Interviewer: The target is RNA 2',3'-cyclic phosphodiesterase from Nannocystis: MPRLFIGIDLPEGVDDHLEMMCYGLPEARWEGADKFHLTLRFIGEVDGRVHREIVDALQELDSPSFMLGLKGMGVFPPRGVPTSVWAGLADPGPVIALRQKVDACLRKVPDVPPDPRKFTPHVTIARVGDCELDDVMVYLTEHALMRTELFPVERVLLFSSTKTHRGSAYRIEAAFPLRPV

The starting minibinder is: DDYDDDDGYYGNYTEEDDKEWALEMAKFIIPYLLRKIATTEDEKAREKFIQILTEVLENLKAGNYRNIGSFPQ

Designer: Every structure and binding outcome here is computed, not measured.

Interviewer: The first round changes binder Phe71 to Pro, at a loop position with no consistent target contact. What happens?

Designer: The mutation is predicted to be neutral, so the starting design remains the current lead. Proline grazes target Lys71, the binder shifts, and its Asp5 meets target Tyr170.

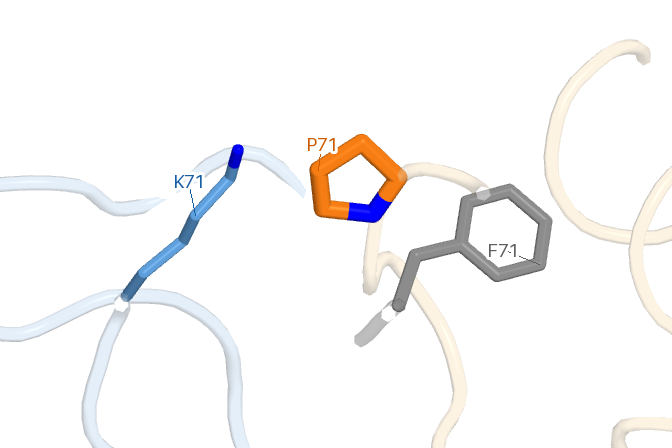
Phe71 to Pro near target Lys71, with the old binder overlaid on the new pose, the old side chain gray, the new orange and target residues blue. Each close-up shows one of several predicted models, with close polar atoms joined by dashes; the description keeps to bonds found in a majority of the models.

Interviewer: In the binder's first helix, Tyr32 rests against target Val138 and Thr141 and hydrogen-bonds to Glu142. What about Tyr32 to Gln?

Designer: Predicted binding is much weaker, so tyrosine stays. The variant cannot be placed reliably, leaving its contacts unknown. Glutamine can hydrogen-bond, but probably cannot replace the ring's broad contact with the target helix.

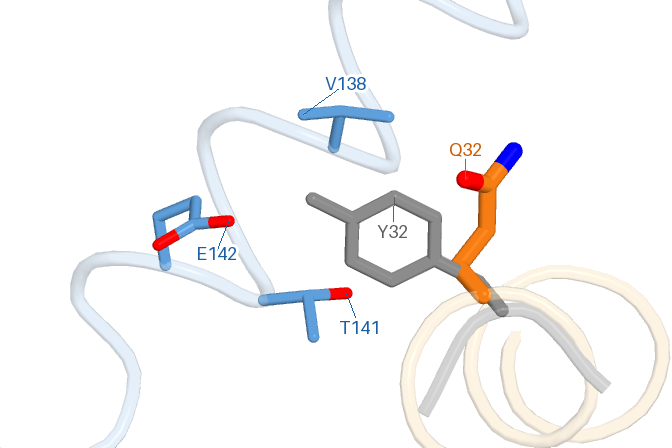
Tyr32 to Gln, overlaid on the earlier pose, beside target Val138, Thr141 and Glu142.

Interviewer: Lys48, in the binder's second helix, forms a salt bridge with target Glu142 and hydrogen-bonds to its backbone. How does Lys48 to Glu fare?

Designer: It is predicted to be deleterious and is dropped. Glutamate touches target Leu145 but loses the links to Glu142, whose negative charge likely repels it.

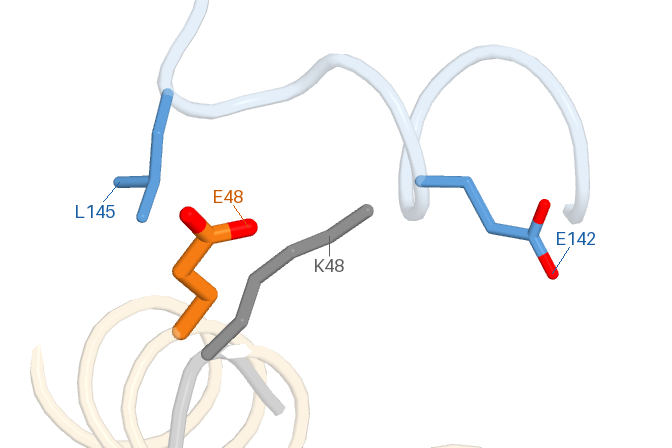
Lys48 to Glu beside target Glu142 and Leu145.

Interviewer: Binder Asp18, in the first helix, only brushes target Lys118. What does Asp18 to Tyr do?

Designer: The modelled interface improves, and this becomes the current lead. Tyrosine lies against Pro78 in a target loop. Aromatic rings pair well with proline, which plausibly explains the gain.

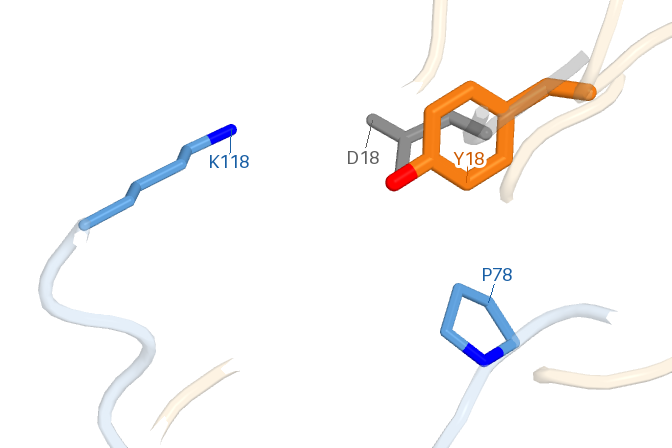
Asp18 to Tyr with target Pro78 and Lys118.

Interviewer: And Phe49 to Tyr? That phenylalanine, in the binder's second helix, leans on target Glu142.

Designer: It is predicted to boost binding and joins Tyr18 in the current lead. The ring keeps its contact while the added hydroxyl hydrogen-bonds to Glu142. That apparently outweighs binder Lys48 losing its bond to the same residue's backbone.

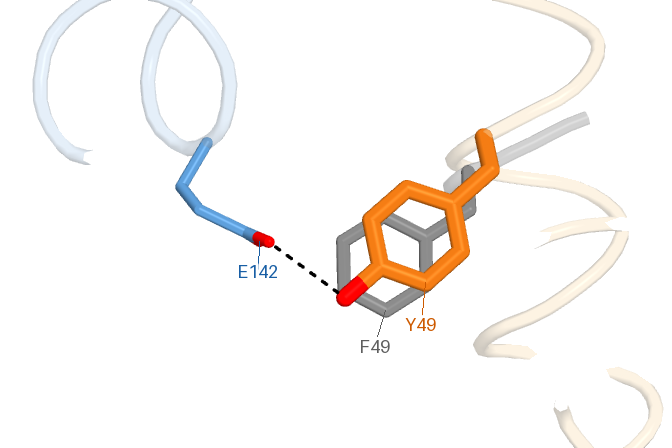
Phe49 to Tyr beside target Glu142.

Interviewer: Binder loop residue Ser70 hydrogen-bonds to the backbone of target Lys71. What follows from Ser70 to Leu?

Designer: Predicted binding is about the same, and serine stays. Leucine contacts target Leu140, and its backbone bonds to that of target Gly74, perhaps an even trade.

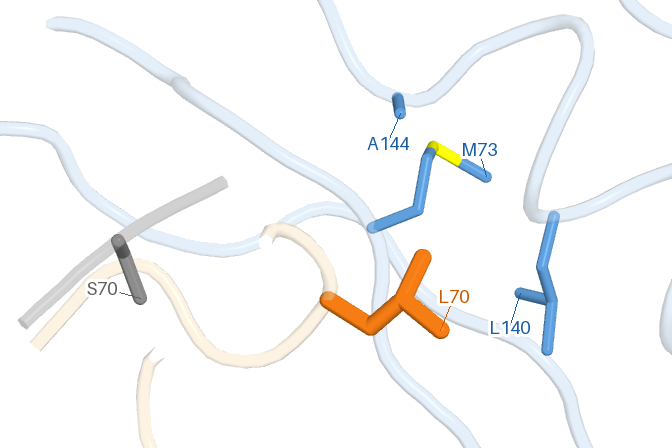
Ser70 to Leu near target Met73, Leu140 and Ala144, with the old binder overlaid on the new pose.

Interviewer: Tyr3, in a binder loop, sits against target Ser168. What about Tyr3 to Asn?

Designer: This is predicted to be neutral and is not kept. Asparagine just reaches target Arg127, while binder Asp7 gains contact with target His122. The ring seems dispensable here.

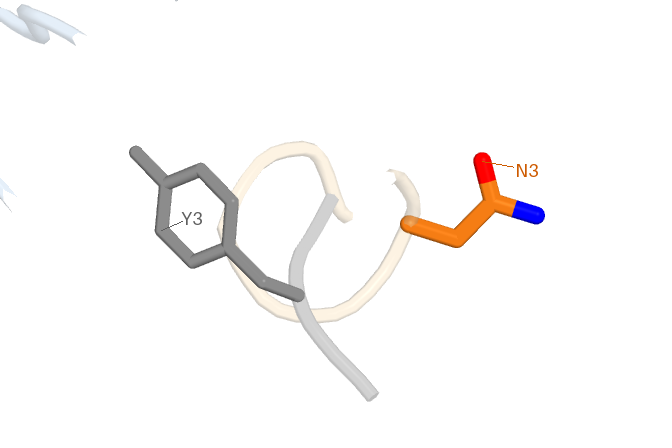
Tyr3 to Asn, with the old binder overlaid on the new pose and no target residue close enough to draw.

Interviewer: Leu33, in the binder's first helix, touches target Thr141. How does Leu33 to Gln turn out?

Designer: The modelled interface deteriorates sharply, so leucine stays. Glutamine still touches Thr141, but binder Lys48 loses its salt bridge to target Glu142, and binder Tyr49 loses both its bond and its packing there. Leucine may hold the binder's helices in register in a way a polar side chain cannot.

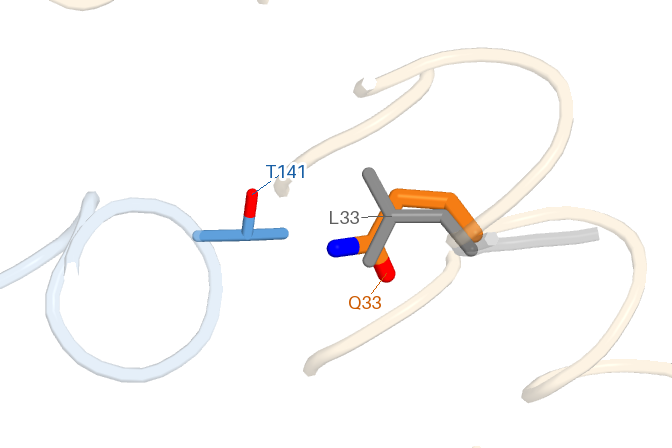
Leu33 to Gln beside target Thr141.

Interviewer: Binder loop residue Gly69 skims target Lys71, Gly72 and Ala144. What comes of Gly69 to Tyr?

Designer: Predicted binding hardly changes, and the current lead stands. Tyrosine lies against target Leu140, Thr141 and Ala144 and hydrogen-bonds to Thr141. Binder Asp4 also gains a salt bridge to target Arg127, and binder Lys48 regains its backbone bond. These added contacts leave the flat result unexplained.

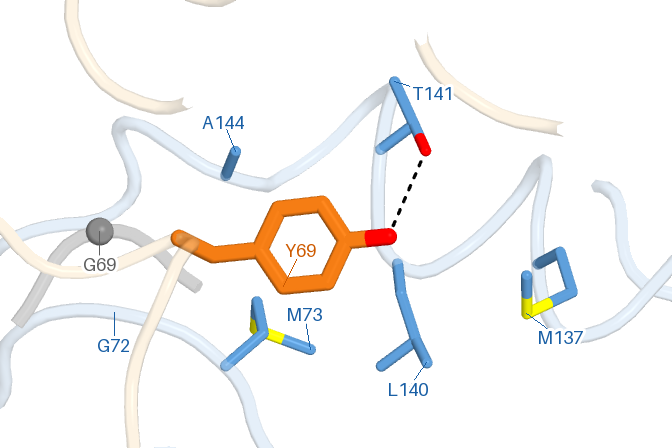
Gly69 to Tyr with target residues including Leu140, Thr141 and Ala144.

Interviewer: Met25, in the binder's first helix, contacts target Met137. What does Met25 to Tyr give?

Designer: It is predicted to be beneficial and enters the current lead. Tyrosine keeps the Met137 contact and hydrogen-bonds to target Thr141. Binder Trp21 now also meets target Pro82, Leu133 and Met137, although binder Tyr32 leaves Thr141. A ring tipped with a hydroxyl probably suits this partly greasy, partly polar surface.

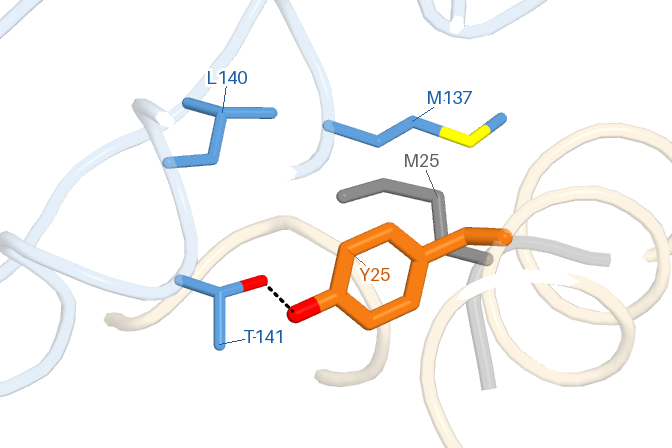
Met25 to Tyr with target Met137, Leu140 and Thr141.

Interviewer: Binder loop residue Asp5 nestles against target Phe5, Phe42 and Ser161, hydrogen-bonding to the serine. And Asp5 to Glu?

Designer: The modelled interface is comparable, so aspartate stays. Glutamate keeps those interactions and adds a salt bridge to target Arg3, contact with Tyr170 and a backbone hydrogen bond to Thr39. Its greater flexibility might offset those gains.

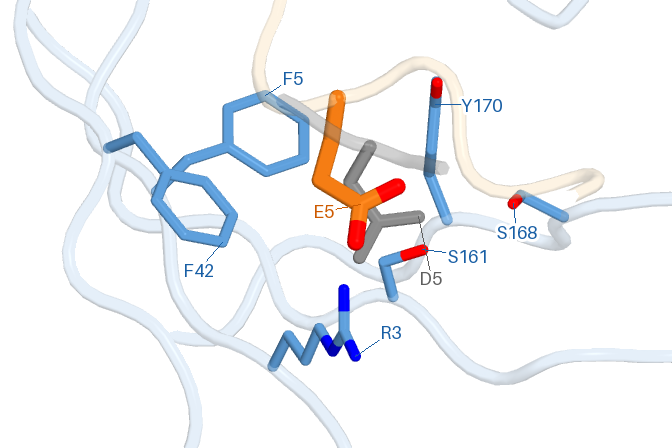
Asp5 to Glu among target Arg3, Phe5, Phe42, Ser161 and Tyr170.

Interviewer: In the current lead, binder Lys48 has its salt bridge and backbone bond to target Glu142 and touches Leu145. What about Lys48 to Tyr?

Designer: That is predicted to be neutral, and lysine remains. Tyrosine contacts target Glu142 and Leu145 and bonds to the backbones of Thr141, Glu142 and Ala144, while binder Leu33 loses touch with Thr141. Taken with the glutamate result, this suggests that positive charge is replaceable here but negative charge is unwelcome.

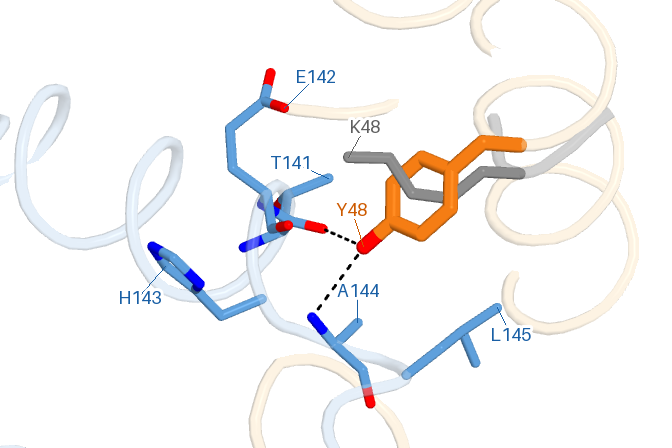
Lys48 to Tyr beside target Thr141 through Leu145.

Interviewer: Glu24, in the binder's first helix, rests on target Met137. How does Glu24 to Lys do?

Designer: Predicted binding stays level, so the mutation is left out. Lysine hydrogen-bonds to the backbone of target Gly80, and binder Tyr13 picks up target Phe76. Either charge appears acceptable.

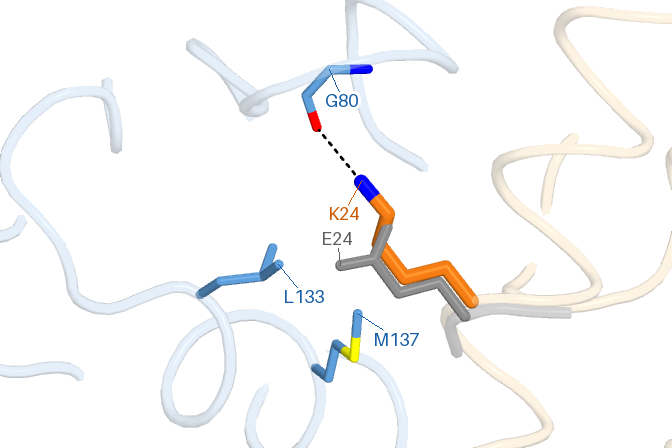
Glu24 to Lys with target Gly80, Leu133 and Met137.

Interviewer: Binder loop residue Tyr10 lies along target Arg117. What happens with Tyr10 to Ile?

Designer: The modelled interface fares about the same, and tyrosine stays. Isoleucine contacts target Phe76 instead, possibly a hydrophobic contact of similar worth.

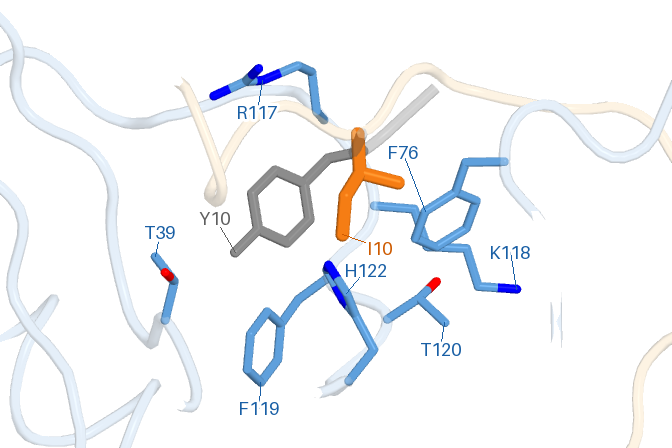
Tyr10 to Ile with target residues including Phe76 and Arg117.

Interviewer: Binder Tyr25 touches target Met137 and hydrogen-bonds to Thr141. What does Tyr25 to Leu do?

Designer: It is predicted to diminish binding greatly, so tyrosine is retained. Leucine still meets Met137 but cannot make the hydrogen bond. Binder Trp21, Glu24 and Ile29 lose contact with target Pro82, Met137 and Thr141 respectively, though binder Tyr32 regains Thr141. Tyr25 seems to support the packing around it too.

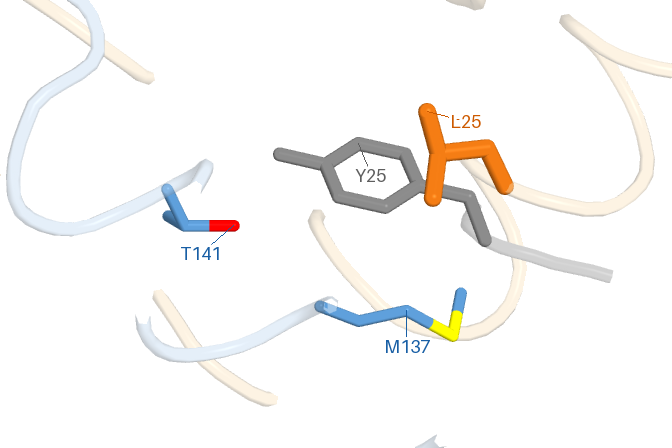
Tyr25 to Leu beside target Met137 and Thr141.

Interviewer: Asp17, in the binder's first helix, sits against target Arg79 in a salt bridge. And Asp17 to Asn?

Designer: The mutation is predicted to be neutral, leaving the current lead in place. Asparagine keeps the contact without the salt bridge, suggesting that this charge pair contributes little.

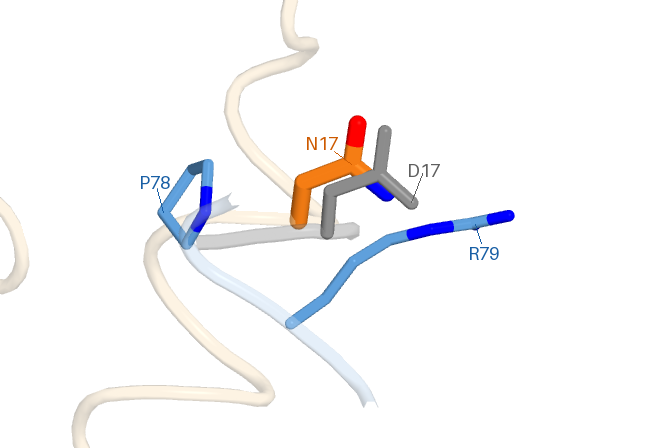
Asp17 to Asn beside target Pro78 and Arg79.

Interviewer: What about binder Tyr25 to Glu, again replacing the ring that meets target Met137 and bonds to Thr141?

Designer: Predicted binding is weaker, and tyrosine stays. Glutamate touches Met137 without bonding to Thr141. Some contacts appear elsewhere, but binder Asn12, Tyr13 and Asp17 lose interactions with target Lys118, Pro77 and Arg79 respectively. Methionine, leucine and glutamate probably all lack tyrosine's combination of ring and far-reaching hydroxyl. The contacts do not settle why leucine suffers more than glutamate.

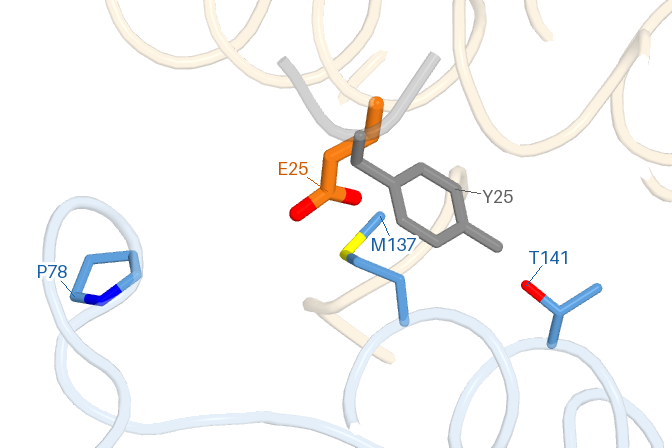
Tyr25 to Glu with target Pro78, Met137 and Thr141.

Interviewer: Binder Tyr10 still lies along target Arg117. How does Tyr10 to Arg fare?

Designer: Predicted binding is essentially unchanged, so it is not adopted. Arginine contacts target Phe76 and hydrogen-bonds to Thr83, and binder Tyr13 also reaches Phe76. As with isoleucine, the loop seems able to find other partners.

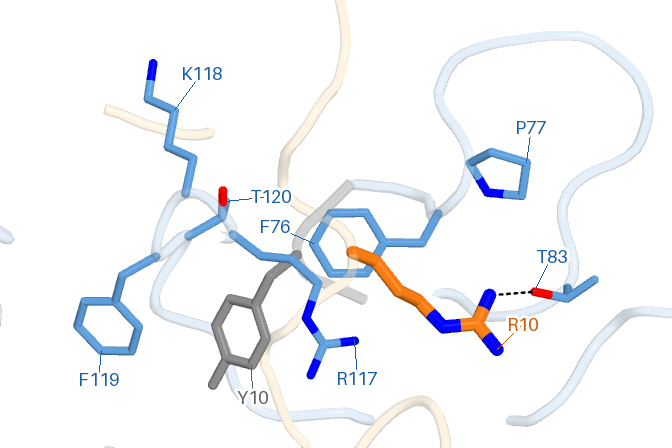
Tyr10 to Arg with target residues including Phe76, Thr83 and Arg117.

Interviewer: Which design comes out best overall?

Designer: The one carrying Asp18 to Tyr, Phe49 to Tyr and Met25 to Tyr. Its predicted binding is much stronger than the starting design's, and its interface is modelled with confidence. Its sequence is: DDYDDDDGYYGNYTEEDYKEWALEYAKFIIPYLLRKIATTEDEKAREKYIQILTEVLENLKAGNYRNIGSFPQ

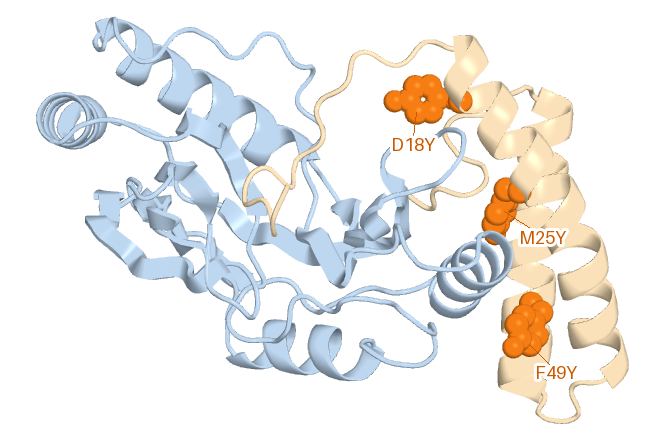
The whole final complex, with the target pale blue, the binder pale orange and the side chains that differ from the start as orange spheres.

Interviewer: What does this target want from a binder?

Designer: The predictions favor aromatic and hydrophobic side chains along the target helix bearing Met137, Val138, Thr141 and Glu142, with hydroxyls placed to meet its polar groups. On the binder, that means Tyr25 bonding to target Thr141, Tyr32 and Tyr49 bonding to target Glu142, and a nonpolar Leu33 alongside. They also favor binder Tyr18 against target Pro78. Binder Trp21, Phe28 and Ile52 extend the modelled hydrophobic surface, though no round tests them.

The changes to avoid, by these predictions, are glutamine at binder position 32 or 33, giving up tyrosine at 25, and a negative charge at 48, where lysine or tyrosine serves. Binder positions 17 and 24 and the tested loop positions tolerate the substitutions tried, and extra contacts in those loops do not by themselves strengthen predicted binding.